The binder, a nanobody, covered a largely helical face of the acyl carrier protein from Candidatus Binatus sp., where exposed nonpolar side chains lay beside several glutamates.

Target sequence: MTNEAILEKVRSIVAEVSEVEVARVTLESSPTNLEEWDSLAQVNIVLSLEQEFGHQFSPEQIERMVSVEKILEVLTERPA

Starting nanobody: QVQLVESGGGLVRPGGSLRLSCAASGSIADMLFLGWYRQAPGKQRELVARIFLLGRTDYADSVKGRFTISRDNAKNAVYLQMNSLKPEDTAVYYCNAIRLDGTIENYWGQGTQVTVSS

Predicted complex (target, then binder):
């Protein structure tokens, strides 16, 4: 899966969980600038991403998932 | 800043039970995730159980049906009831909490040793 395809999937999940139009979701979107991205949305975004990518995130990965861009970084980094 | 302190570990025979406690120095009511992880010597740390903001729970396959995670928001505590213990459950068990408050805060306890041995 390409980084572009991953990004579009992430934007879709964020938009669906936060109940906003996907056009409002950019690389910079985060809980600090998208008010609909609240604590409950953060939980559901993480869970939806785990299901979509078949991968359970560590607490350290979750800690970094503070924006669309950072989520993409977590999803595209190579396993150690 | 929240401090987490685990207790309740010890030596137990196979088939026995233990109850782990994690005392938090502040409120846990708004934590996104509360969980127990474990690490055996020479192995990577693994998820044992976690409980989400609205109460949904998730368990490692190896502990399903034997372990139960719970929380008590009034006491700021998280628990792990461990039944039917096996030698393979021997590990250091760590409490973890994650909160969203401007940024994502990730808290770990120092761990408690569980040893299951005949």

Residues are numbered sequentially along each chain, not by an antibody scheme. All structures and binding effects here came from computation, not experiment.

At the start, the binder's CDR1 and CDR2 lay over the target helix bearing V43 and L47, while CDR3 and part of the framework met the stretch from P59 to V66. Each step made one edit to the baseline, the best design up to that point.

Step 1 was L100M in CDR3, where the leucine had touched target P31. The edit was predicted to stabilize the complex and entered the baseline. Methionine kept P31 and also reached target D38, S39 and Q42, while binder I104 gained Q42. A longer, flexible side chain probably followed this loop and helix junction more closely.

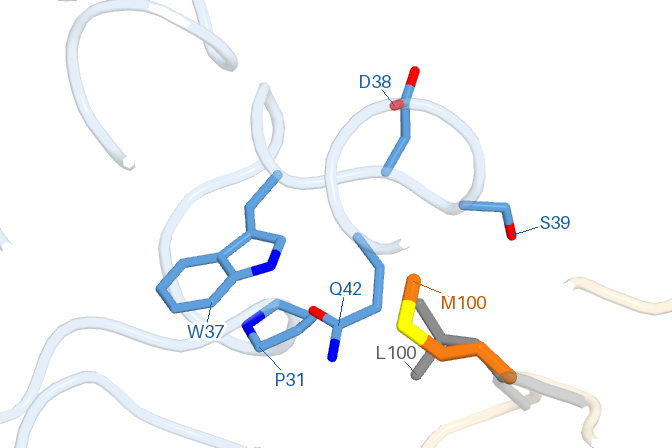
L100M near target P31, D38, S39 and Q42, with the old side chain gray, the new one orange and target residues blue. Here and below, any dashes link polar atoms that lie close in one sampled model; a bond that most other predictions lack is treated as absent in the text.

Step 2, N106D, changed a CDR3 asparagine that lay against target P59 and E63 and hydrogen-bonded to E63. The variant was predicted to bind far more weakly and was dropped. It could not be placed reliably on the target. Aspartate lacks the amide's hydrogen-bond donor and would probably be repelled by the glutamate.

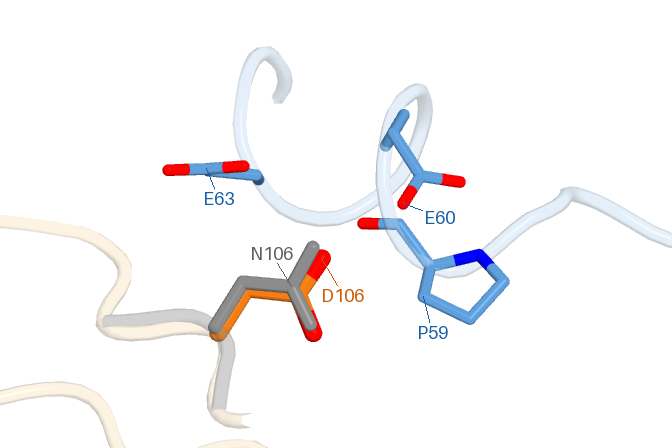
N106D laid onto the earlier pose, with target P59, E60 and E63.

In step 3, I104Y replaced a CDR3 isoleucine in contact with target Q42, E63 and V66. This was predicted to be very harmful, so isoleucine stayed. No dependable binding arrangement emerged, perhaps because a rigid ring was too large for the space between those residues.

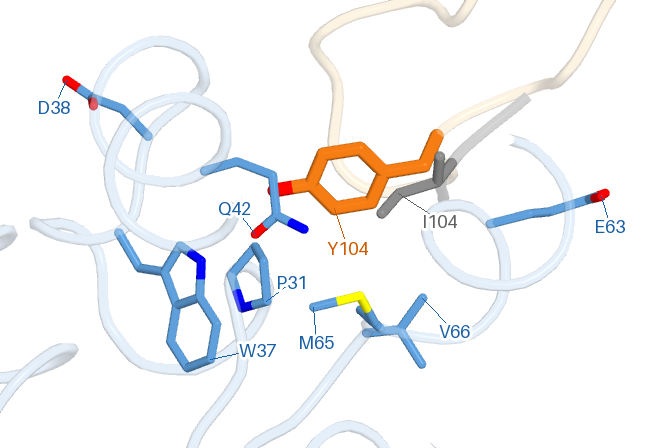
I104Y laid onto the earlier pose, with target Q42, E63, V66 and their neighbors.

Step 4 tried F52N in CDR2, where phenylalanine rested against target V43 and L47. The edit was predicted to destabilize the complex greatly and was set aside. Asparagine retained only L47. Binder L32, F33 and L54 also came to touch L47, while L32 lost target S39 and Q42, and F33 lost V43. A polar amide was probably a poor cover for this nonpolar patch.

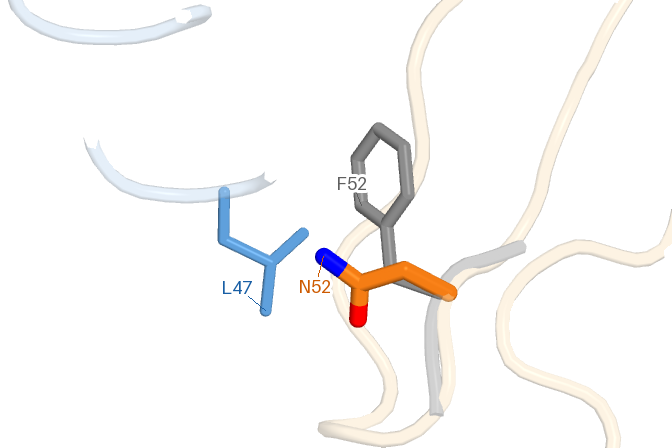
F52N beside target L47, with the old binder laid onto the new pose.

Step 5, I98A, shortened a CDR3 side chain that met target P59 and I62. The design was predicted to bind much worse and was discarded. Its position on the target was uncertain, but alanine's lone methyl group would likely leave a gap where isoleucine had filled a hydrophobic contact.

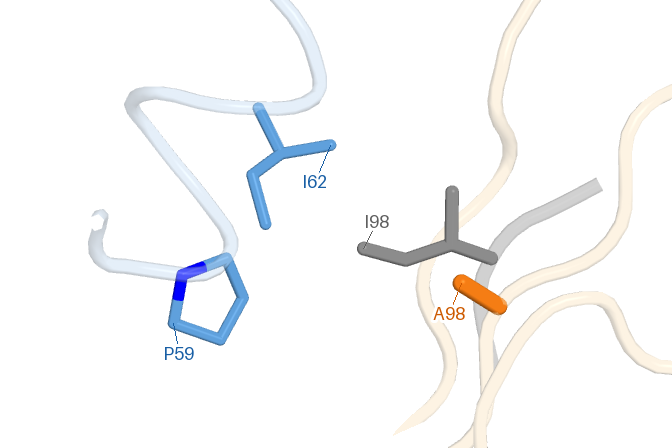
I98A with target P59 and I62.

Step 6 brought L32W to CDR1, whose leucine sat against target S39, Q42 and V43. Tryptophan was predicted to be very harmful and was not kept. The model settled on no convincing complex, suggesting that the bulky indole could not fit so near the helix.

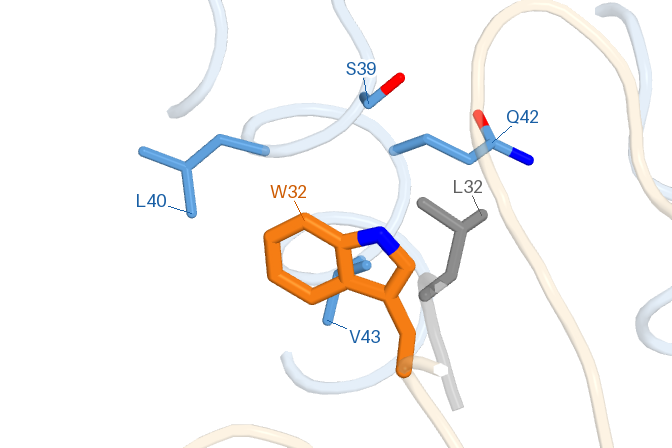
L32W with target S39, L40, Q42 and V43.

Step 7 returned to the CDR2 phenylalanine over target V43 and L47, with F52V. The variant was predicted to bind more tightly and became the baseline, now L100M/F52V. Valine only grazed those residues. Binder L53 moved its contact from target S39 to V43, and binder D58 lost its hydrogen bond to target Q56. The contacts alone did not explain the gain. Taken with F52N, it suggested that nonpolar character mattered here and that a smaller side chain let the loop settle.

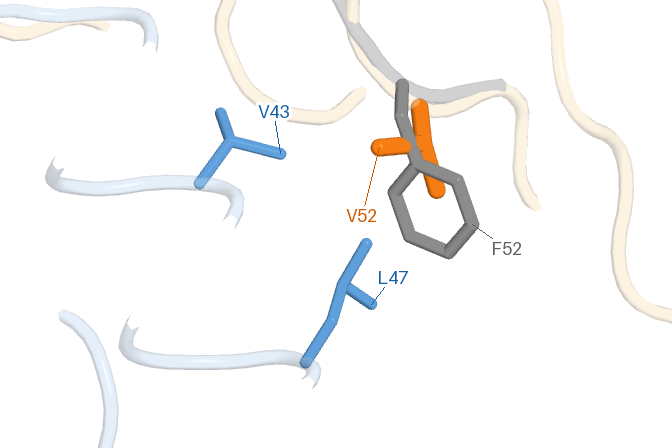
F52V with target V43 and L47.

Step 8 repeated N106D on this baseline, where the asparagine still touched target P59 and E63 and now hydrogen-bonded to both E60 and E63. Again the edit was predicted to destabilize the complex severely, and it was rejected. No reliable pose was found, consistent with a carboxylate being unwelcome between acidic residues.

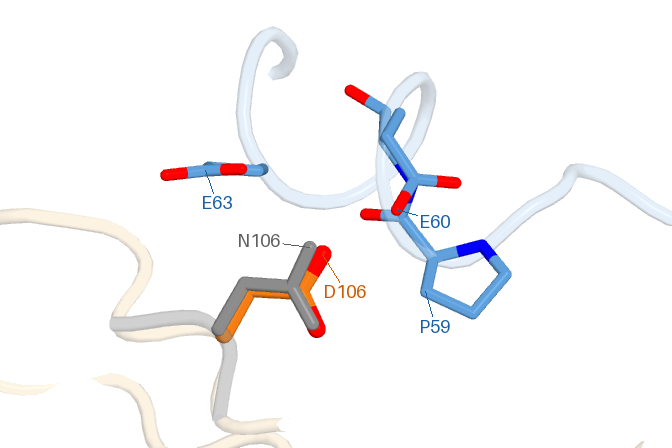
N106D laid onto the earlier design's pose, beside target P59, E60 and E63.

Step 9, I104F, swapped the CDR3 isoleucine at target Q42, E63 and V66 for phenylalanine. The design was predicted to bind far worse and went no further. Like the tyrosine variant, it had no trustworthy placement, which pointed to the ring rather than tyrosine's hydroxyl as the likely obstacle.

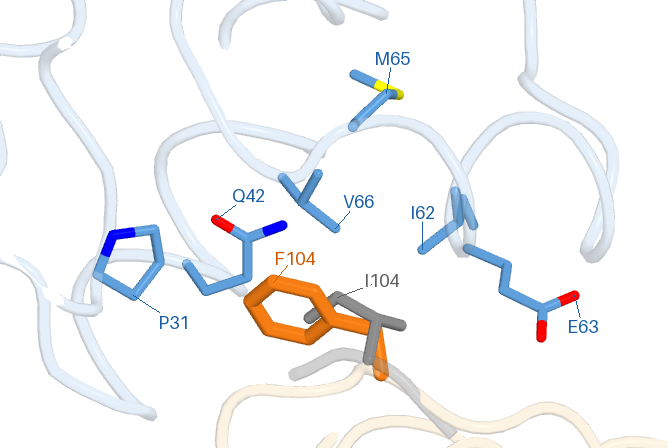
I104F with target Q42, I62, E63, V66 and nearby residues.

Step 10 put I104M at the same site, again replacing the isoleucine against target Q42, E63 and V66. This was predicted to be harmless, though no improvement, and the baseline stood. Methionine kept E63 and V66 and traded Q42 for I62, while binder N106 lost its hydrogen bond to target E60. A flexible nonpolar chain apparently fitted where rings did not.

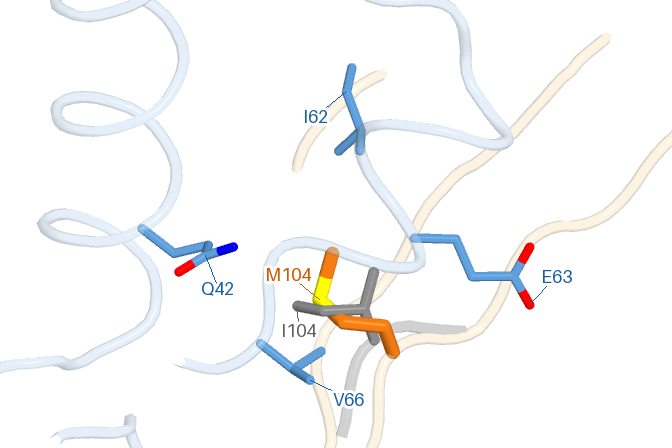
I104M with target Q42, I62, E63 and V66.

In step 11, R50P removed the CDR2 arginine that formed a salt bridge with target E50. The variant was predicted to bind much more weakly, so arginine remained. Its binding mode was unresolved. Proline cannot form the charge pair and may also have distorted the strand leading into the loop.

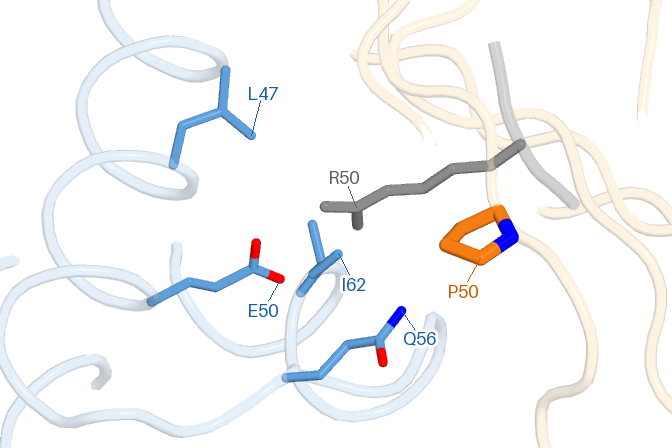
R50P with target L47, E50, Q56 and I62.

Step 12 tested L32D, replacing the CDR1 leucine at target S39, Q42 and V43. Binding was predicted to be about unchanged, and the edit was not adopted. Aspartate touched only V43. Binder M100 gained V43 but lost P31 and D38, binder L54 lost L40, and binder F33 gained L47. Framework Q44 also hydrogen-bonded to the backbone of target A80. These shifts may have offset one another; position 32 seemed to tolerate charge better than bulk.

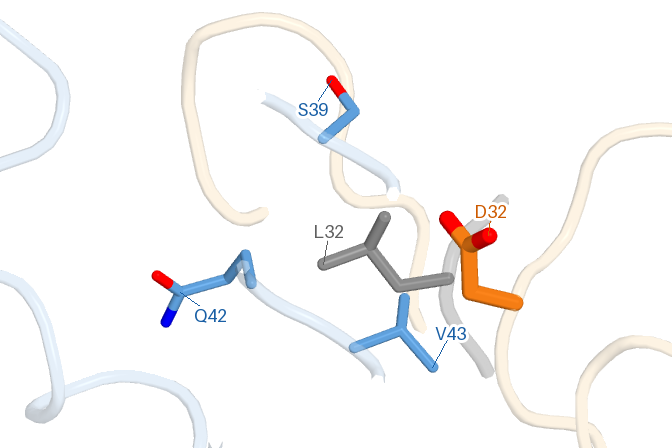
L32D with target S39, Q42 and V43.

Step 13 was I104P, at the CDR3 isoleucine contacting target Q42, E63 and V66. It was predicted to be harmful and was left out. Proline held E63 and V66 but lost Q42. Binder M100 gave up P31, D38 and S39 while gaining I62, binder L53 regained S39, and binder D58 came near the like-charged target E50. Proline's constrained backbone may have reshaped CDR3 and displaced the methionine.

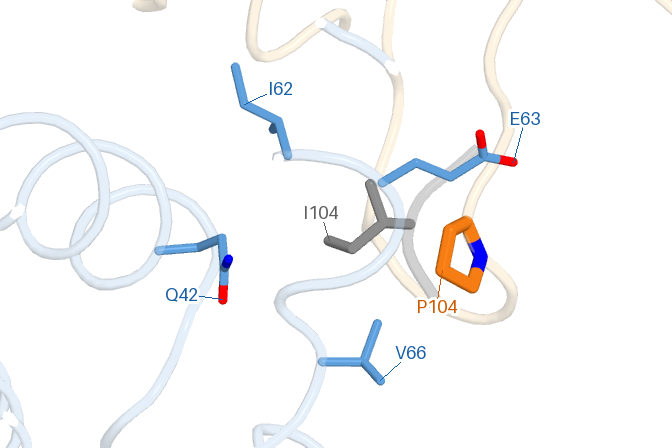
I104P with target Q42, I62, E63 and V66.

Step 14, L54D, altered the CDR2 leucine lying against target L40. The edit was predicted to be helpful and joined the baseline. Aspartate still touched L40, and binder R56 formed a hydrogen bond to target N44. Binder L53 shifted from V43 back to S39, which binder L32 lost. Aspartate is no natural partner for leucine, so the benefit may have come indirectly, through the loop's new position and hydrogen bond.

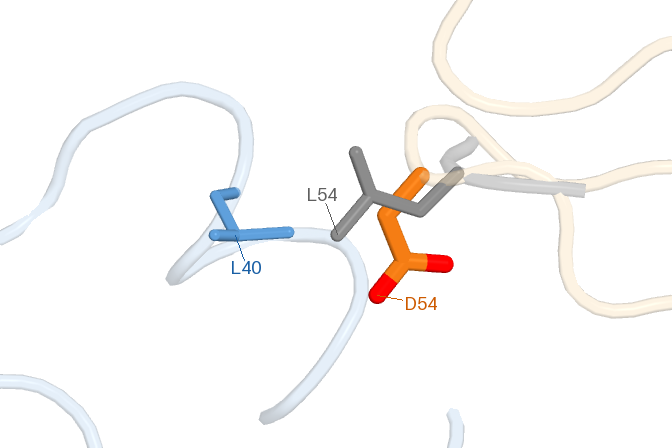
L54D with target L40.

Step 15 made R50L at the CDR2 arginine paired with target E50. This design was predicted to bind worse, leaving the baseline as it was. Leucine made no lasting contact with the target. Since leucine suits a strand, the loss suggested that the salt bridge itself mattered, with proline carrying an added backbone cost.

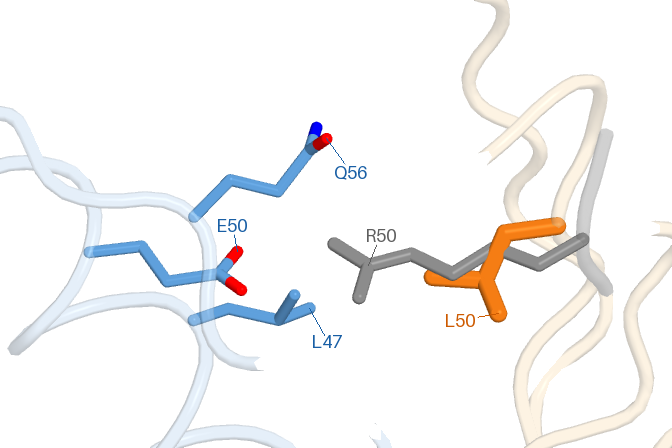
R50L with target L47, E50 and Q56.

Step 16, M100L, restored the original CDR3 residue in place of the methionine touching target P31, D38, S39 and Q42. The reversal was predicted to destabilize the complex greatly, and methionine was retained. Leucine met only Q42 and V43, and the binder shifted. Its L32, F33 and V52 gained target L47, while L32 lost Q42 and V43, and F33 lost V43. Methionine's reach probably helped hold the whole binder in register.

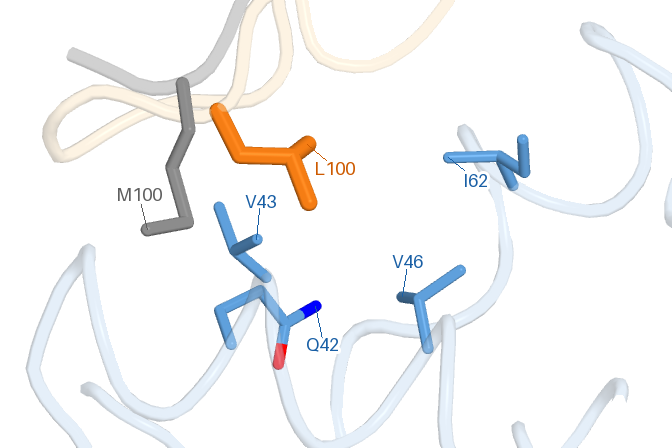
M100L with target Q42, V43, V46 and I62, the old binder laid onto the new pose.

The best design overall was F52V/L54D/L100M. It was predicted to bind far better than the starting nanobody, with a confidently modelled interface.

Final sequence: QVQLVESGGGLVRPGGSLRLSCAASGSIADMLFLGWYRQAPGKQRELVARIVLDGRTDYADSVKGRFTISRDNAKNAVYLQMNSLKPEDTAVYYCNAIRMDGTIENYWGQGTQVTVSS

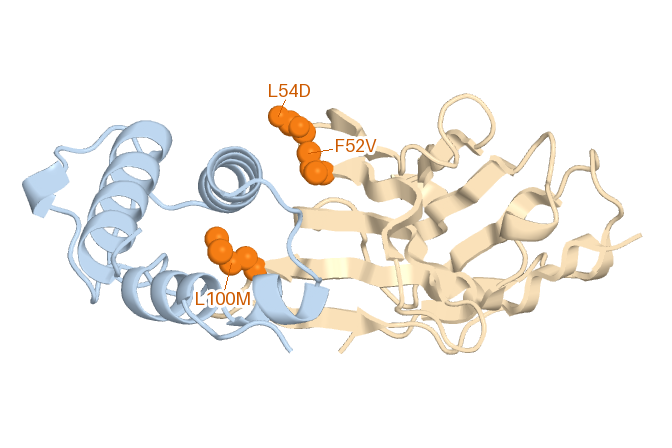
The final complex, with the target pale blue, the binder pale orange and side chains that differ from the start as orange spheres.

For this target, the predictions favored well-fitted nonpolar side chains across the middle of the site. That meant methionine at binder position 100, reaching from target P31 to Q42; isoleucine at 98 over P59 and I62; isoleucine or methionine at 104 against E63 and V66; and a small hydrophobic residue at 52 near V43. Binder F33, Y37 and W108 also contributed contacts but were never varied.

At the acidic edges, the predictions favored arginine at binder position 50 opposite target E50, and a neutral hydrogen-bond donor at 106 beside E60 and E63. The untested binder R45 also paired with E60. Aspartate was favored at 54 and tolerated at 32, so the cost of negative charge depended on its neighbors. The choices to avoid were aspartate at 106, aromatic rings at 104, tryptophan at 32, asparagine at 52, alanine at 98, leucine at 50 or 100, and proline at 50 or 104.